Scientist: The target is a lipocalin-like domain-containing protein from Chitinophagaceae: MKNLFRKTSYVLLIPVVFLLSFAKNAERTNFSGDWKLNESKSELGDFSGFVARSLKVEQKENAITITRTTPGFNGGDPVTSSVSLSYDGKITESEGFGGSKRKTTAKWSDDGLTLTVNNTITFERDGQTNEFKSTETWTLKDGLLSIVTYSNSPRGETTTKAIYTH
The starting design is a 64-residue minibinder: DRLADAIERLVIAGAMFGDSEALDRSLRRIVDENPDETERLLDSEDDPEYATYAFILRDWLESQ

In silico complex, binder last:
């Protein structure tokens, strides 16, 4: 009956590792949760039909996983997509709109209050390119998730504010 | 011009929100419903006002 001693030692090691992980996350805003868009608090302009109606956010020590559900158009089914972003400035590559290439990075502010997500979308054809950039700024205020997105295009600059609630 | 405005909004949304499948379906619907405007925009690659959107539309059509 000596197997109990090994199992007890294993159990004790798990709590220690878990506590160290909590200590590293104490300085950062926790965006984890199931979020729903609050349109009346949002400032979306002409983009309301494109903004995710719900988010599932799974924030971990080294990465954040964001699952977006966007409405379907004209009776179409909603679309759900997911991305995982590390905080170390590593570029995450994905397929963008219209066969474009999307490159995404995420970075925490020094005070841990703000997560910045930078996106670059590149359309390339026959040696010519068109590149579009955006910056998302994530904050939490009064229990509300705020995602402010700045982008530019040949026709000017656009800013939206998407407010999410539990 | 209406199609160019729609493409600009879709590109901005794609850069902002990252959901390419919904945006692709939106553009596919607009193109299918507006064949004459689609042809006119594709023919506008030499017009500085529309060249970017004509480029994007042609690239999108070739990726389908």
């Amino acid at each position: 009956m000596k197997n109990l001693f090994r199992k007890t030692s294993y159990v004790l090691l798990i709590p220690v590792v878990f506590l160290l992980s909590f200590a590293k996350n104490a300085e950062r805003t926790n965006f984890s949760g199931d979020w729903k868009l609050n349109e009346s608090k949002s400032e979306l302009g002409d983009f309301s039909g494109f903004v995710a109606r719900s988010l599932k956010v799974e924030q971990k020590e080294n990465a954040i996983t964001i699952t977006r559900t966007t409405p379907g158009f004209n009776g179409g089914d909603p679309v759900t997509s997911s991305v995982s972003l590390s905080y170390d400035g590593k570029i995450t590559e994905s397929e963008g709109f219209g066969g474009s290439k999307r490159k995404t990075t995420a970075k925490w502010s020094d005070d841990g209050l703000t997560l910045t997500v930078n996106n670059t979308i590149t359309f390339e054809r026959d040696g010519q390119t068109n590149e579009f950039k955006s910056t998302e700024t994530w904050t939490l205020k009064d229990g509300l998730l705020s995602i402010v997105t700045y982008s530019n295009s040949p026709r000017g600059e656009t800013t939206t504010k998407a407010i999410y609630t539990h | 011009d209406r199609l160019a405005d729609a493409i600009e909004r879709l590109v901005i949304a794609g850069a902002m929100f990252g959901d390419s499948e919904a945006l692709d379906r939106s553009l596919r619907r607009i193109v299918d419903e507006n064949p004459d405007e689609t042809e006119r925009l594709l023919d506008s690659e030499d017009d500085p006002e529309y060249a970017t959107y004509a480029f994007i539309l042609r690239d999108w059509l070739e990726s389908q």
How does it sit?

Colleague: Helix 1 lies against target F47, F50, F97 and a stretch of strands. Helix 2 meets target F73 and F97, while helix 4 covers target F123, R125 and F132. All structures and outcomes here are computed, with no experiment behind them. The best design so far serves as our template.

Scientist: Is I12->L + F17->Q, in helix 1, an improvement?

Colleague: No, it's predicted to be on par. L12 keeps target F47 and S151 and adds F132. Q17 trades packing on target F50 and V51 for contact with T70 and a hydrogen bond to F50's backbone, perhaps an even exchange.

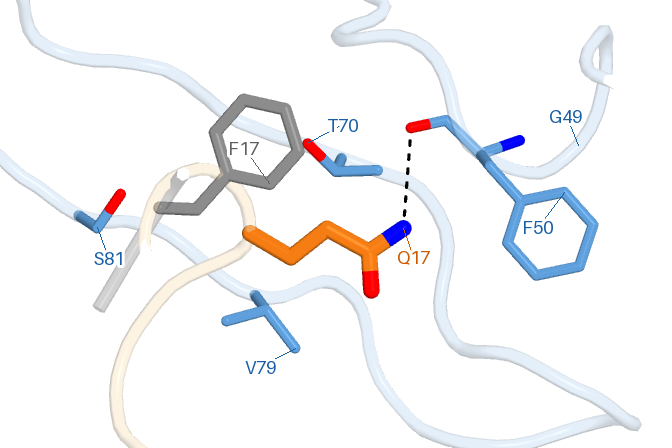
F17->Q near target F50 and T70, with the old binder overlaid on the new pose, the old side chain gray, the new orange and target residues blue. Here and below, any dashes link polar atoms that lie close in one sampled model; the text goes by what most predictions agree on, which may be fewer bonds.

Scientist: Is R9->K + S63->T predicted to bind more strongly?

Colleague: No, it appears comparable. Lysine keeps the positive charge and the salt bridge to target D46, and adds contact with F50. Either residue at 63 only grazes target G98.

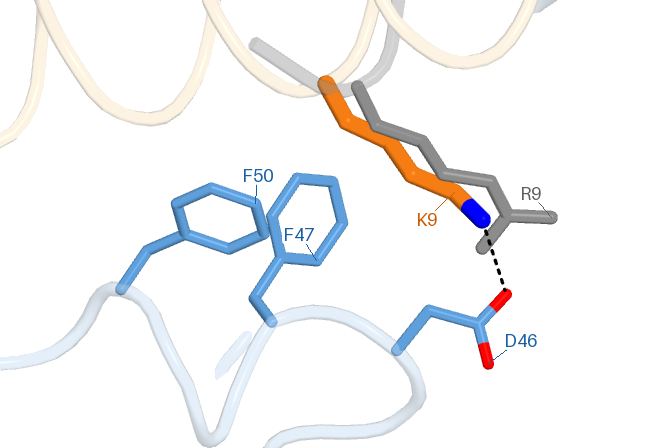
R9->K beside target D46, F47 and F50.

Scientist: Is binding diminished with Y53->R + E62->Q, in helix 4?

Colleague: No, it's undiminished in the prediction. R53 puts a like charge beside target R155, and Q62 gives up the salt bridge to target R125. The contacts don't explain why that is tolerated.

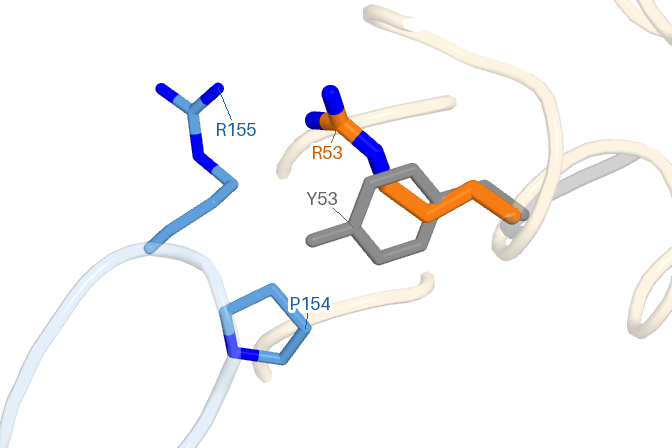
Y53->R beside target P154 and R155.

Scientist: Does A15->V + A22->L improve on the template?

Colleague: Yes, it's a large predicted improvement, and becomes the template. Alanine 15 packs only on target I121; valine also reaches N119, F132, K133 and S134, and its backbone bonds to R102 as well as S134. In helix 2, L22 keeps target F73 and exchanges V79 for F50. Both larger side chains plausibly fill spare room, but their shares can't be separated.

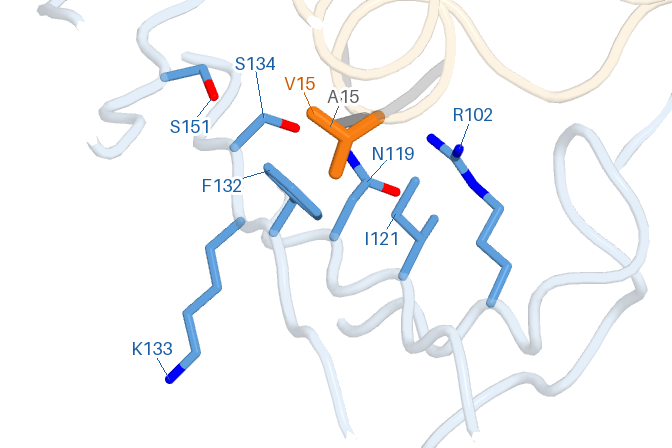
A15->V among target R102, I121, F132 and S134.

Scientist: Is L23->N, next door, expected to bind more strongly?

Colleague: No, it appears to bind more weakly. Leucine spans target F50 and F97, whereas asparagine touches only F97. A polar amide probably suits those rings poorly.

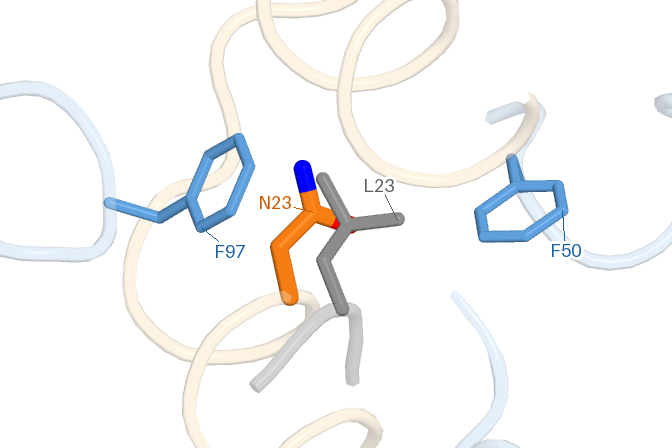
L23->N beside target F50 and F97.

Scientist: Does F55->M + I56->P diminish binding?

Colleague: Yes, predicted binding falls. M55 keeps target F123 and R125 and gains N130, but loses E124 and Q128. P56 retains target F123 and F132, though proline lacks the backbone hydrogen a helix needs and may distort helix 4. Either could be responsible.

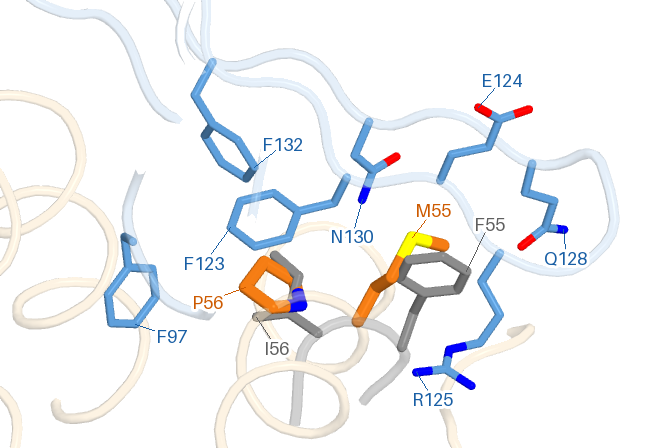
F55->M + I56->P against target F123, R125 and F132.

Scientist: Is E8->D, in helix 1, an improvement?

Colleague: Yes, a predicted improvement, and the template takes it. Aspartate keeps the hydrogen bond to target S153 and the packing on R155, but loses the bond to R155's backbone. Elsewhere, binder E49 gains a salt bridge to target R155 and binder Y53 meets target P154, so the shorter acid may let its neighbours settle closer.

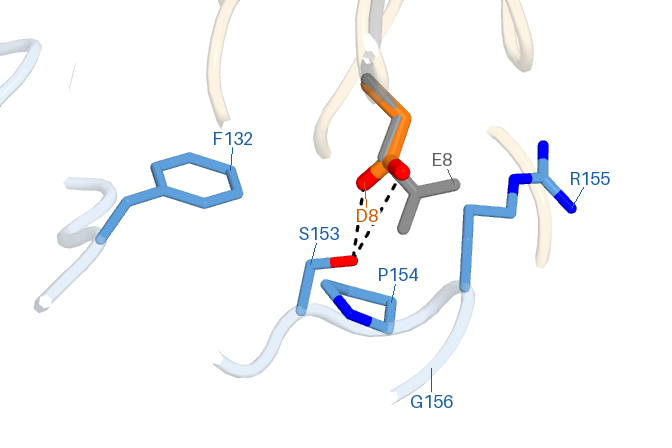
E8->D beside target S153 and R155.

Scientist: Is S20->P, in the loop after helix 1, predicted to bind more strongly?

Colleague: No, it appears comparable. Serine has no lasting contact in this template; proline rests on target G96 and F97, with no evident benefit.

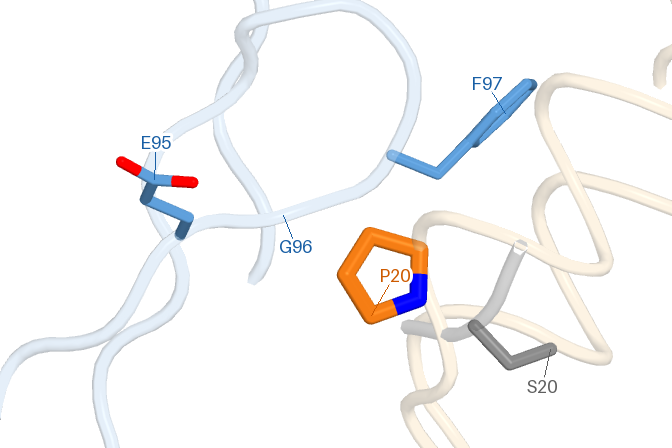
S20->P beside target G96 and F97.

Scientist: Is binding diminished with A13->Q?

Colleague: Yes, in the prediction. Both residues touch target F47 and F50, but with glutamine, binder L10 and L23 lose target F50. The longer polar side chain probably crowds this aromatic patch.

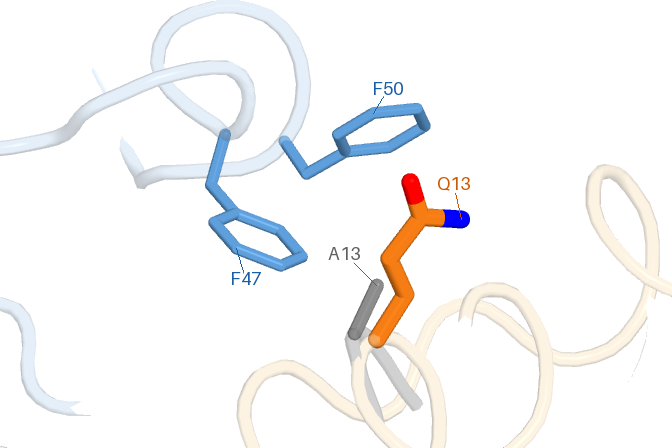
A13->Q against target F47 and F50.

Scientist: Does M16->L + Y53->F improve things?

Colleague: No, it's predicted to be a long step backward. Methionine reaches target T149, S151, T158 and T160; branched leucine keeps only T149 and picks up F47. F53 preserves tyrosine's contacts with target P154 and R155. That makes position 16 the likelier cause, though it isn't isolated.

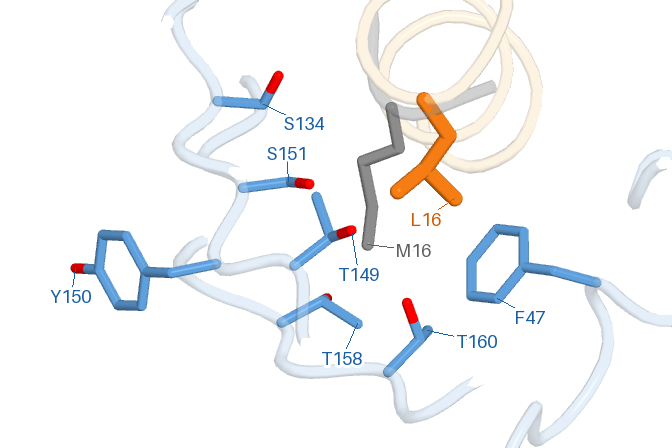
M16->L near target F47, T149, S151, T158 and T160.

Scientist: Is D19->E + L27->I expected to bind more strongly?

Colleague: No, about equally. Loop residue D19 has no persistent partner, while the longer glutamate hydrogen-bonds to target T70. Either isomer at 27 packs on target F97. The template stays.

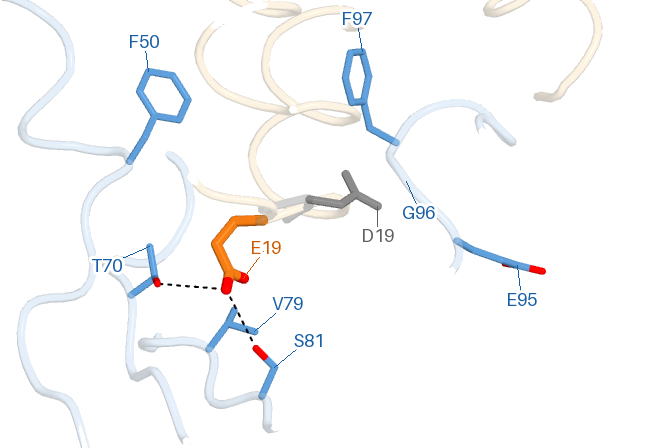
D19->E near target T70.

Scientist: Does A4->W + D59->N diminish binding?

Colleague: Yes, predicted binding drops. Two marginal contacts firm up, W4 on target R155 and N59 on target F123. However, binder E49 and Y53 both lose target R155, so the bulky tryptophan may be displacing useful partners. The pairing leaves that uncertain.

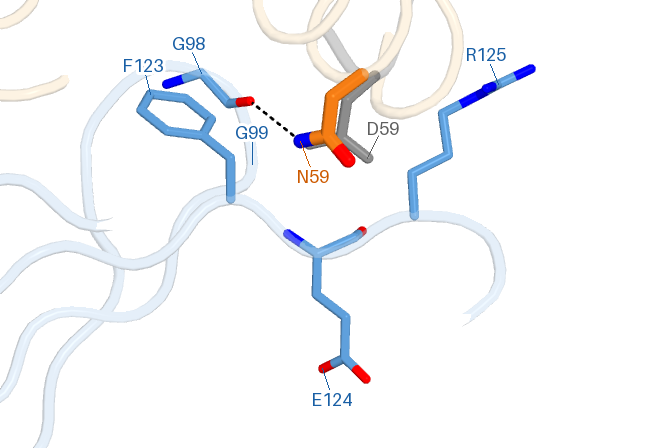
D59->N near target F123 and R125.

Scientist: Is L22->A + L23->R an improvement?

Colleague: No, it's a major predicted setback. A22 leaves target F50 and F73 for V79. R23 still touches target F50 and F97, even bonding to F50's backbone, but brings a charge among the rings. Both changes plausibly weaken the hydrophobic patch.

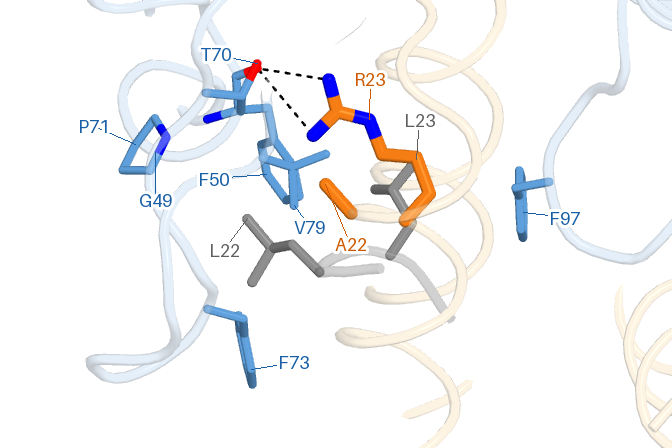
L22->A + L23->R near target F50, F73, V79 and F97.

Scientist: Is V15->L predicted to bind more strongly?

Colleague: No, it appears comparable. Leucine packs on the same target residues, including I121 and F132, without the backbone bonds to R102 and S134. Filling this site may matter more than those bonds.

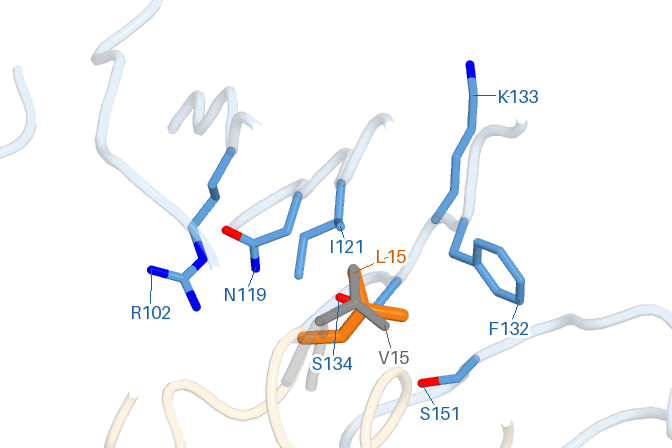
V15->L among target R102, I121, F132 and S134.

Scientist: Is binding diminished with L10->Q?

Colleague: Yes, it's modelled as weaker. Leucine joins target F50 and F97, and glutamine keeps only F97. As at binder position 23, a hydrocarbon seems to suit these rings better than an amide.

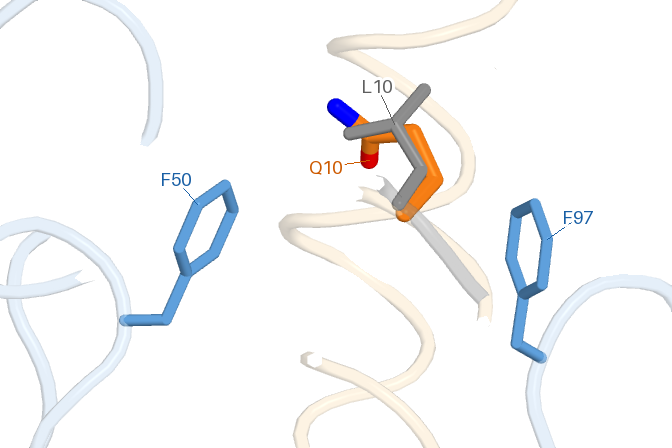
L10->Q beside target F50 and F97.

Scientist: Does D59->V, in helix 4, improve on the template?

Colleague: Yes, it's a predicted improvement and is carried forward. Aspartate only skims the target here, while valine packs on its F123 and R125. A nonpolar side chain probably fits the ring and the arginine's hydrocarbon stem better.

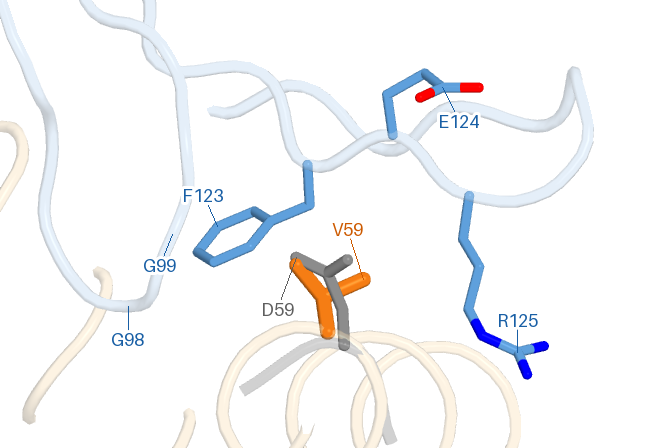
D59->V beside target F123 and R125.

Scientist: Is R25->L, in helix 2, expected to bind more strongly?

Colleague: No, it appears similar. Both pack on target F73, so the charge seems dispensable.

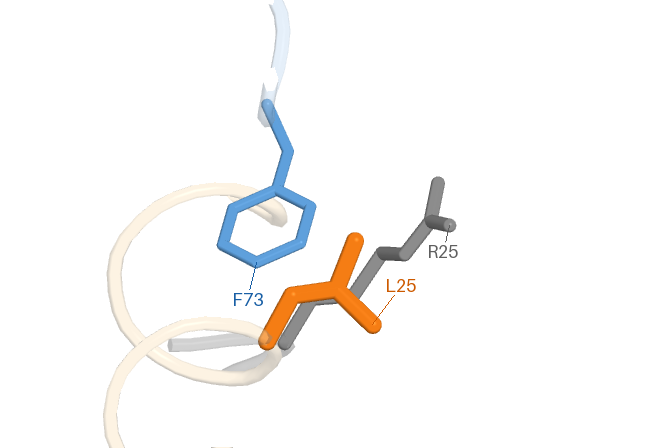
R25->L beside target F73.

Scientist: Does L22->M diminish binding?

Colleague: No, predicted binding holds level. Methionine keeps target F50 and F73 and adds P71, so either hydrophobic residue appears to serve.

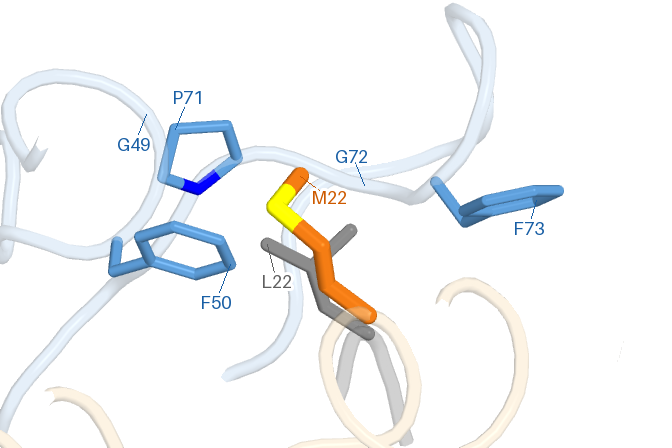
L22->M near target F50, P71 and F73.

Scientist: Which design is best overall?

Colleague: The one carrying E8->D + A15->V + A22->L + D59->V, which has a confidently modelled interface and is predicted to bind far better than the start: DRLADAIDRLVIAGVMFGDSELLDRSLRRIVDENPDETERLLDSEDDPEYATYAFILRVWLESQ

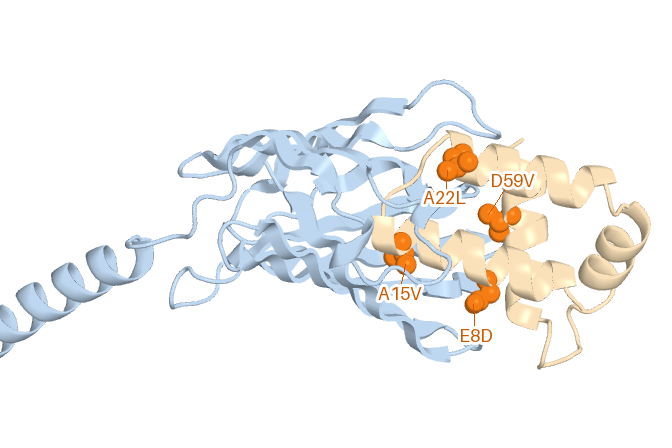
The final complex, with the target pale blue, the binder pale orange and the changed side chains as orange spheres.

Scientist: What does this target want from a binder?

Colleague: The predictions favor hydrophobic cover for its phenylalanines. That means leucines at binder positions 10 and 23 across target F50 and F97, leucine or methionine at 22 against target F50 and F73, and a small alanine at 13. They favor valine or leucine at 15 near target I121 and F132, valine at 59 against target F123 and R125, and a short aspartate at 8 by target S153.

From paired substitutions, and so less certainly, they favor keeping binder M16, F55 and I56, and avoiding bulk at 4, charge at 23 and proline within helix 4. They disfavor polar amides at 10, 13 and 23. Added contacts in the binder's loop, at 19 and 20, bring no clear predicted gain.